# Reshaping a minibinder for a MurR/RpiR family regulator

Our target is a MurR/RpiR family transcriptional regulator from Lactococcus lactis subsp. cremoris, or possibly one domain of it. The site is mostly helical, with nonpolar side chains bordered by polar residues and both ends of the chain.

Target sequence: MKTLAKVLENIYQADSVVVISHGLSVRIADSFARDLQFLDVKAVSLYQDNMQNYLSKLPENTFLVGLSLSGETELIVATALKAKREGQKVLAITGNYESRLAQQSDLSLFAYQKKASGKIPVDYNNMLPLELIIHLLIQLYTEYKEQGRIV

We start from this 69-residue, three-helix binder: MSPEEAAEEGIEVLVYEANEEISQVQDDYEARAEEKDEDELLEEMQDAAFEIADGRLLEPARELLREEQ

Folding the sequences together gives this model.
């Protein structure tokens, strides 16, 4: 449980939240950043191949959120590593706690899926656990933001 | 160590417990993937995910957070 509370606290305390993603998870990251903005969080979604170049332009108290179901997406892993080296706090949202992304992050939320994807044309189907976590975070933060706690 | 063993009563456990409903949504999507408009199917999946989160996960997550505060 403490991990979820720490995630909400980091969103609450951060000067900015940066959500990094690649490929099919970009839509989820965009939605997350937009919903955070509606909740008065300074949030952006970064997905371009040169995203590492923007890390040094961010406030020092930035909370970086890496979305990667495998936790092995090279661009995301490398960007998270660079962010950690620059002193930024990193959350991994991934399906693999043993992944490089999870190992490099300060916090991890696990998007479990017991069942392997069946069809390649529906690769988004594998992203459903990420959608659930992101939606749940937004709903919880909506309440959390009023007092820095859930009432 | 399994995900359950590593989870410390966090959101990870809740999503795991909803996994059967998640699998049903995924099966329904796969069964309809060749019908038509991919954007409509993706939107339906997102709506189903929100219903699972709101109906099954949100209140348990609130209670767990209240106990931690």
């Amino acid at each position: 449980m403490k991990t979820l509370a720490k995630v909400l606290e980091n969103i609450y305390q951060a000067d900015s939240v940066v959500v990094i993603s690649h490929g099919l998870s970009v839509r989820i990251a965009d939605s997350f950043a937009r919903d955070l903005q509606f909740l008065d969080v300074k949030a952006v979604s970064l997905y371009q191949d040169n995203m590492q170049n923007y890390l040094s332009k961010l406030p020092e108290n930035t909370f970086l959120v890496g979305l990667s179901l495998s936790g092995e997406t090279e661009l995301i892993v490398a960007t998270a590593l660079k962010a950690k080296r620059e002193g930024q706090k990193v959350l991994a949202i991934t399906g693999n706690y043993e992944s490089r992304l999870a190992q490099q992050s300060d916090l991890s939320l696990f998007a479990y899926q017991k069942k392997a994807s069946g069809k390649i044309p529906v690769d988004y189907n594998n992203m459903l656990p990420l959608e659930l976590i992101i939606h749940l975070l937004i709903q919880l933060y909506t309440e959390y933001k009023e007092q820095g706690r859930i009432v | 160590m399994s995900p359950e063993e590593a989870a410390e009563e966090g959101i990870e456990v809740l999503v795991y417990e909803a996994n059967e409903e998640i699998s049903q949504v995924q099966d329904d999507y796969e069964a309809r993937a060749e019908e038509k408009d991919e954007d409509e199917l993706l939107e339906e999946m997102q709506d189903a995910a929100f219903e699972i989160a709101d109906g099954r996960l949100l209140e348990p997550a609130r209670e767990l957070l209240r106990e931690e505060q």

Every structure and every verdict on binding here comes from computation, not measurement. Each mutant is made from the best design so far, the incumbent, and compared with it. Replacements are always in the binder.

## Q69N

The binder's last residue, Gln69, touches the target's Arg149 and Ile150, hydrogen-bonding to the latter's backbone. With Q69N, predicted affinity is maintained. The shorter amide keeps that bond, which may be why, and the incumbent stays.

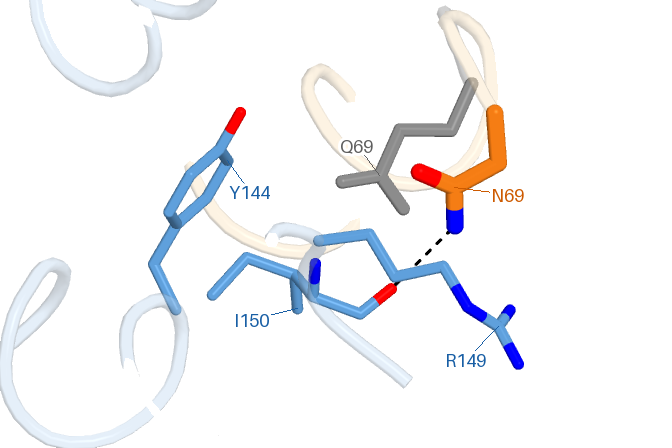
Q69N beside the target's Tyr144, Arg149 and Ile150, with the old side chain gray, the new one orange and target residues blue. Only one of the repeated predictions is pictured each time, with dashes for its possible hydrogen bonds; a bond that most other predictions lack is treated as absent in the text.

## I52V

Ile52, in the binder's third helix, has no steady target contact. Against the incumbent, I52V is computed to be equivalent. Valine makes no steady contact either, so the missing carbon probably matters little. We keep isoleucine.

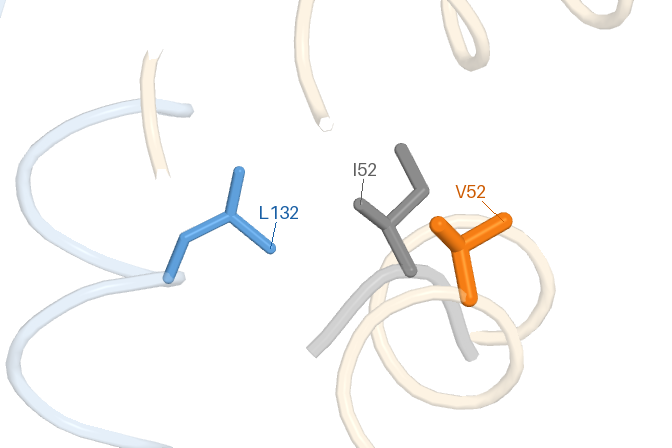
I52V near the target's Leu132.

## P3A/F50V/A53L/D54E

The binder's Pro3 rests on the target's Phe110 and Tyr112. Its Phe50 and Asp54 meet the target's His135, Asp54 through a hydrogen bond, while Ala53 grazes Leu132, His135 and Leu136. With these replacements introduced, predicted affinity falls sharply. No reliable arrangement of the complex emerges, and we cannot single out a cause.

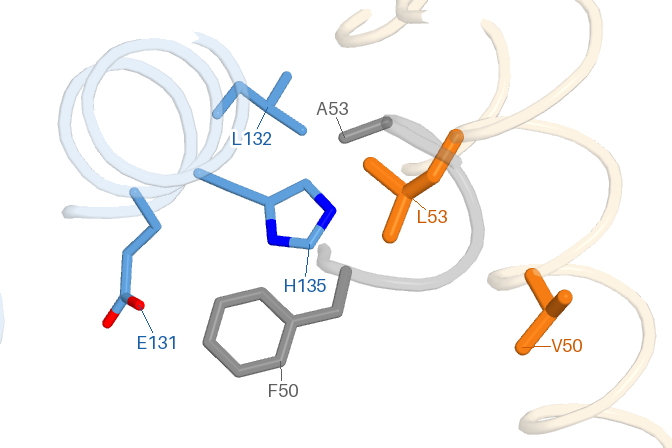
A53L and F50V with the target's Glu131, Leu132 and His135.

## L58P

Leu58, in the binder's third helix, nestles against the target's Leu136, Gln139 and Leu140. L58P decreases the modelled affinity. Of those partners, proline reaches only Leu136. It also lacks the backbone NH a helix relies on, so lost packing and helix strain may both contribute.

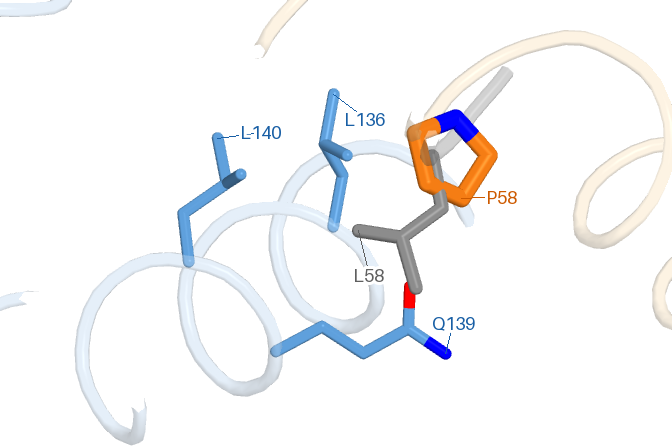
L58P with the target's Leu136, Gln139 and Leu140.

## Y16D

Tyr16, in the binder's second helix, lies against the target's Tyr112. After Y16D, predicted affinity is essentially unchanged. Aspartate gives up the contact, while the binder's Glu9 gains a hydrogen bond to the target's Thr3. The aromatic pairing seems dispensable, though the incumbent stays.

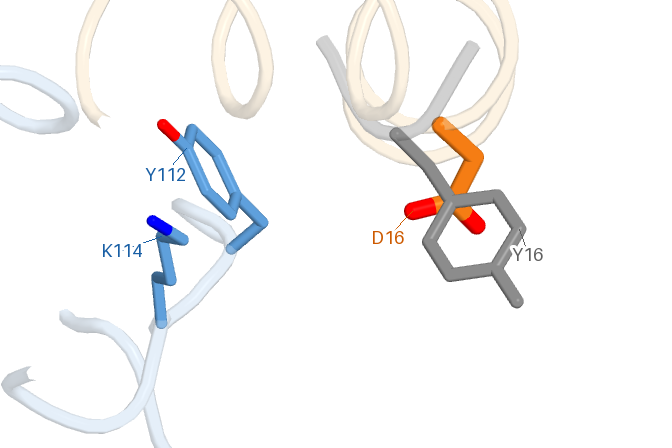
Y16D near the target's Tyr112 and Lys114.

## E30T

Glu30, further along that helix, hydrogen-bonds to the target's Asn125. E30T comes out level with the incumbent in the prediction. Threonine keeps the bond and touches the target's Ile120, so a negative charge appears unnecessary here. We do not carry it forward.

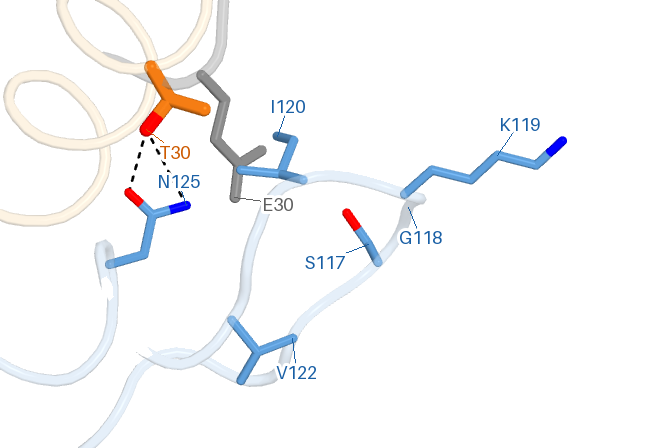
E30T with target residues Ser117 to Ile120, Val122 and Asn125.

## E30Q/F50N/A61S/R62E

The binder's Glu30 bonds to the target's Asn125, Phe50 touches His135, and Ala61 touches Leu140. Its Arg62 lies against the target's Ile150 and forms a salt bridge with Glu143. With this set, expected affinity drops steeply, and the model cannot place the binder with confidence. Putting glutamate opposite Glu143 could be costly, as could making nonpolar contacts polar, but these effects are not separated.

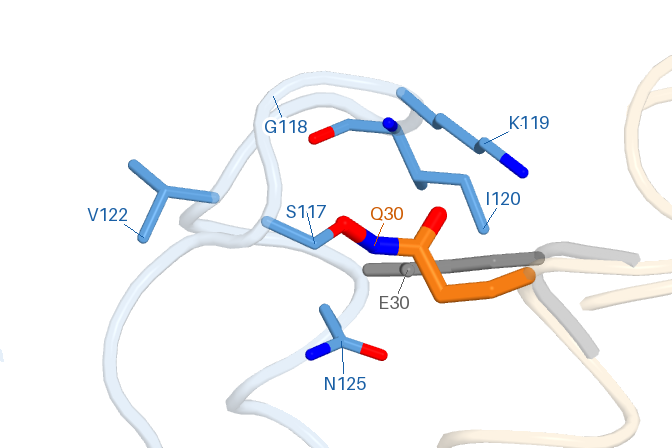
E30Q with target residues Ser117 to Ile120, Val122 and Asn125.

## L42Y

Leu42, in the binder's third helix, touches the target's Tyr124. L42Y increases predicted affinity and becomes the incumbent. Tyrosine reaches the target's Glu131, hydrogen-bonding to it and to the backbone of Met127 and Leu128. Its long ring likely delivers a hydroxyl to polar groups that leucine cannot satisfy, outweighing the loss of the binder's Glu30 bond to Asn125.

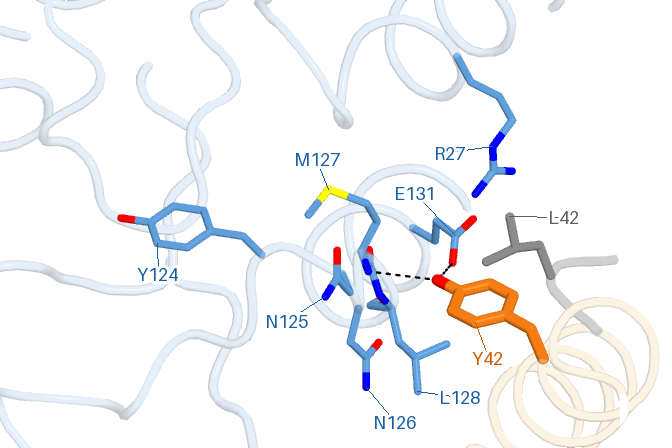
L42Y with the target's Arg27, Tyr124 to Leu128, and Glu131.

## Q69R

We return to the binder's Gln69, beside the target's Arg149 and bonded to the Ile150 backbone. With Q69R, predicted affinity worsens. The bond disappears and the new positive charge sits close to Arg149, both plausible penalties.

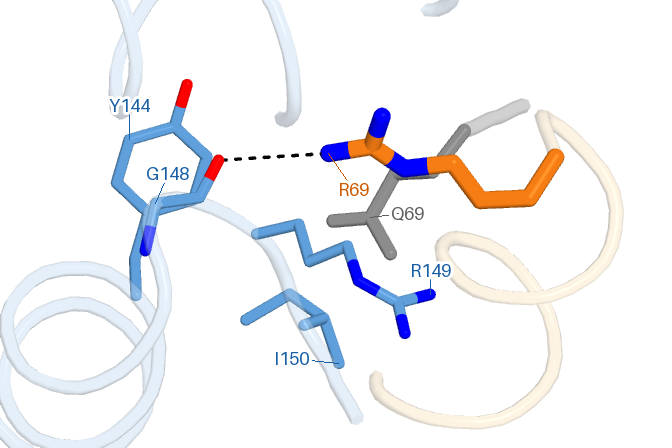
Q69R with the target's Tyr144, Gly148, Arg149 and Ile150.

## R66W

Arg66, late in the binder's third helix, lies along the target's Ile150 and Val151 and hydrogen-bonds to the Val151 backbone. R66W is computed to be much weaker than the incumbent. Tryptophan instead meets the target's Glu143, Tyr144 and Gln147, and the binder's Gln69 loses its bond to Ile150. The new contacts apparently cannot make up for releasing the target's tail.

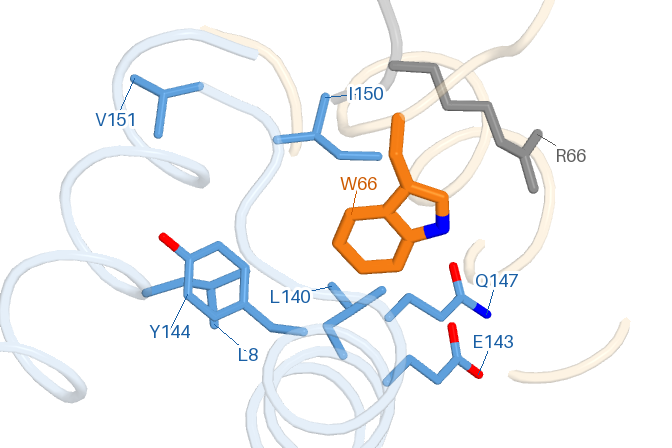
R66W with the target's Leu8, Leu140, Glu143, Tyr144, Gln147, Ile150 and Val151.

## E8N/I11F/E20D/D39E

In the incumbent, Ile11 only brushes the target's Leu109, while Glu8, Glu20 and Asp39 make no steady target contact. With these replacements, predicted affinity rises, and all four are carried forward.

The binder's Phe11 now fits against the target's Leu4, Leu109 and Ile133, and its Glu39 forms a salt bridge with the target's Arg27. Asn8 and Asp20 still lack steady partners. Fuller nonpolar packing and a longer acidic reach are both plausible contributors, but this mutant cannot divide the credit.

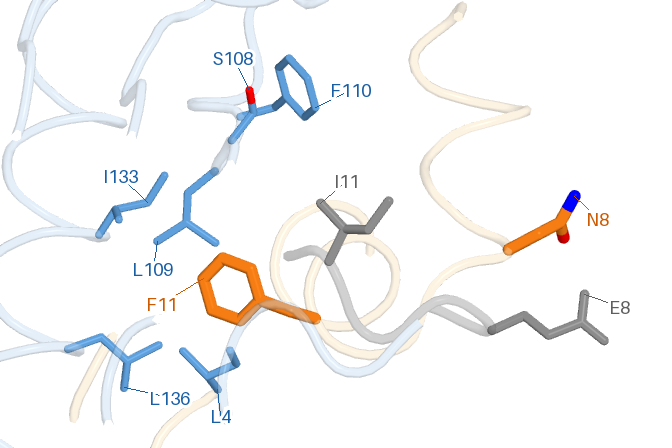
I11F and E8N with the target's Leu4, Ser108, Leu109, Phe110, Ile133 and Leu136.

## E39L

Glu39, in the binder's third helix, now pairs with the target's Arg27. E39L lowers the modelled affinity. Leucine finds no steady partner, and contacts shift along the binder's second helix. This suggests the salt bridge is useful, although it does not explain the whole previous gain.

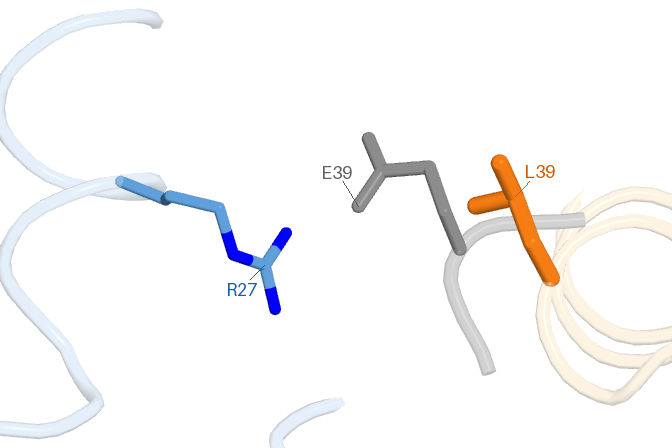
E39L near the target's Arg27.

## E12K/Q26H/F50A/R66N

The binder's Glu12 hydrogen-bonds to the target's Phe110 backbone, Gln26 to Asn125, and Arg66 to the Val151 backbone, while Phe50 touches His135. With this combination, predicted affinity worsens greatly.

The binder's Lys12 keeps its contact but loses the bond, His26 switches to the target's Asp123 and Asn126, and Asn66 scarcely reaches Val151. Ala50 still touches His135. The lost backbone bonds may matter, but no replacement is isolated.

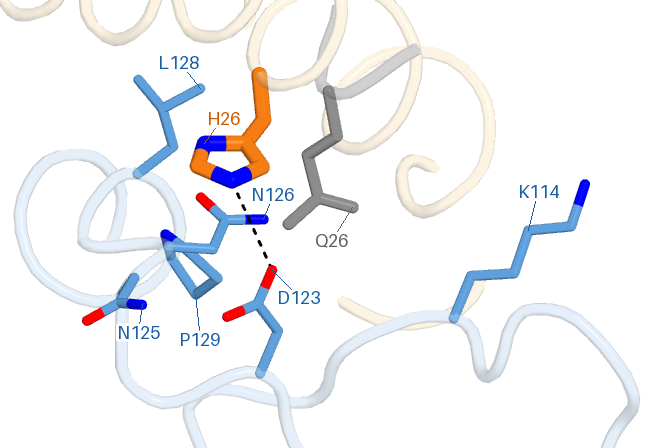
Q26H with the target's Lys114, Asp123, Asn125, Asn126, Leu128 and Pro129.

## A49M

Ala49, in the binder's third helix, faces the target's Leu128 and Leu132. A49M is predicted to be stronger than the incumbent, and takes its place. Methionine has the same partners, so their identity alone does not explain the gain. A longer, flexible nonpolar side chain probably fills the space more completely, and contacts along the binder's second helix also shift.

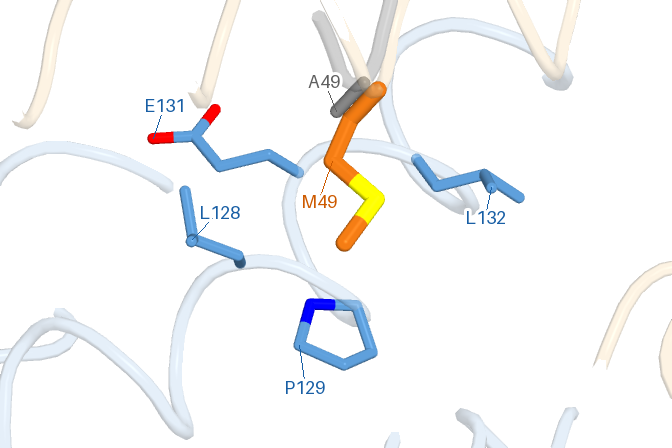
A49M with the target's Leu128, Pro129, Glu131 and Leu132.

## R62K

The binder's Arg62 touches the target's Ile150 and pairs with Glu143. With R62K, computed affinity holds steady. Lysine preserves both interactions, suggesting that either long, positive side chain will serve. Arginine stays.

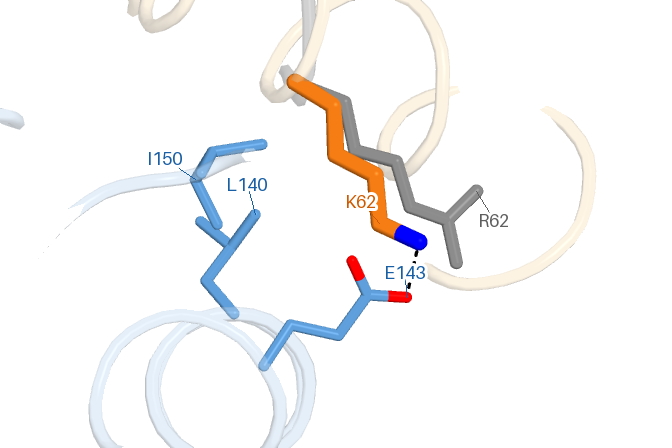
R62K with the target's Leu140, Glu143 and Ile150.

## N19V

Asn19, in the binder's second helix, rests on the target's Tyr112. N19V does not appreciably alter predicted affinity. Valine touches the same ring, so the contact seems not to need an amide. We keep asparagine.

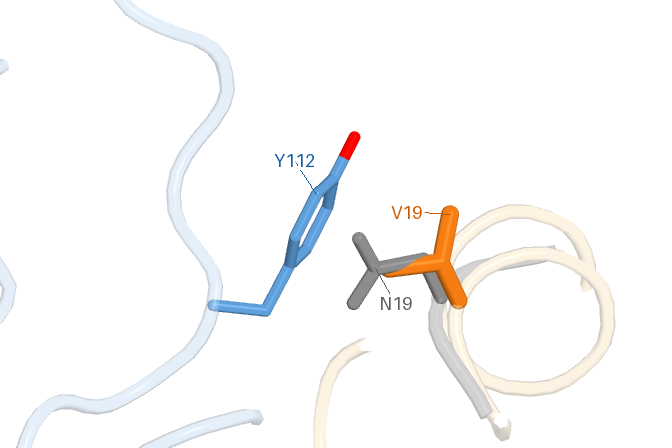
N19V beside the target's Tyr112.

## Q69M

In the incumbent, Gln69 still touches the target's Arg149 and bonds to the Ile150 backbone. With Q69M, predicted affinity declines. Methionine turns to the target's Ala5 and Tyr144 and gives up the bond. Asparagine kept it and was tolerated, while arginine and methionine both lose it, pointing to that bond as the useful feature.

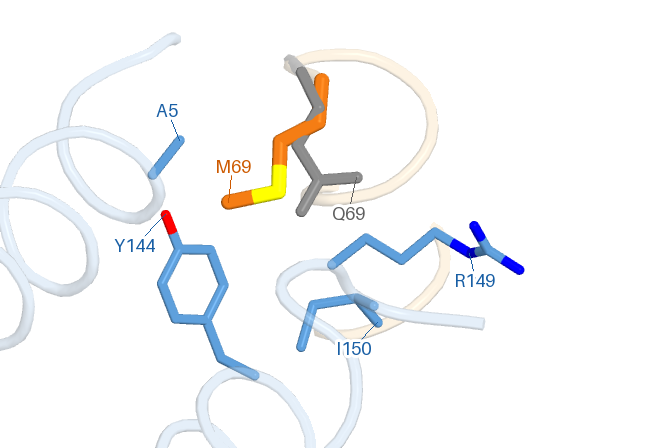
Q69M with the target's Ala5, Tyr144, Arg149 and Ile150.

## The resulting design

The best design carries E8N/I11F/E20D/D39E/L42Y/A49M. It has a confidently modelled interface and is predicted to bind far better than the start.

Final sequence: MSPEEAANEGFEVLVYEANDEISQVQDDYEARAEEKDEEELYEEMQDAMFEIADGRLLEPARELLREEQ

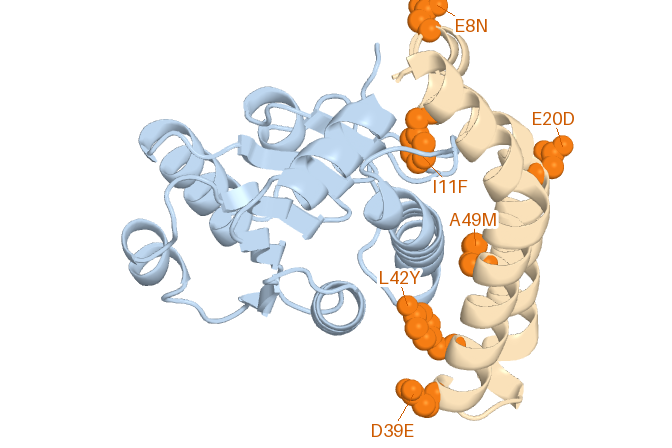
The final complex, target pale blue and binder pale orange, with side chains that differ from the start as orange spheres.

## What this target wants

The predictions favor a well-filled nonpolar core. That means methionine at binder position 49 against the target's Leu128 and Leu132, and leucine at 58 against Leu136 and Leu140. The binder's Leu57, Leu65 and Phe11 extend this core, though none was tested alone.

Around it, they favor polar groups that reach specific partners: tyrosine at binder position 42 for the target's Glu131, glutamate at 39 for Arg27, and arginine or lysine at 62 for Glu143. Arginine at 66 and an amide at 69 hold the backbone of the target's tail. Binder positions 16, 19, 30 and 52 each tolerated the single replacement tried alone.

The predictions argue against proline at 58, leucine at 39, tryptophan at 66, and arginine or methionine at 69. Treat the binder's Phe50 cautiously too: every mutant that replaced it fared far worse in the models, though always alongside other replacements.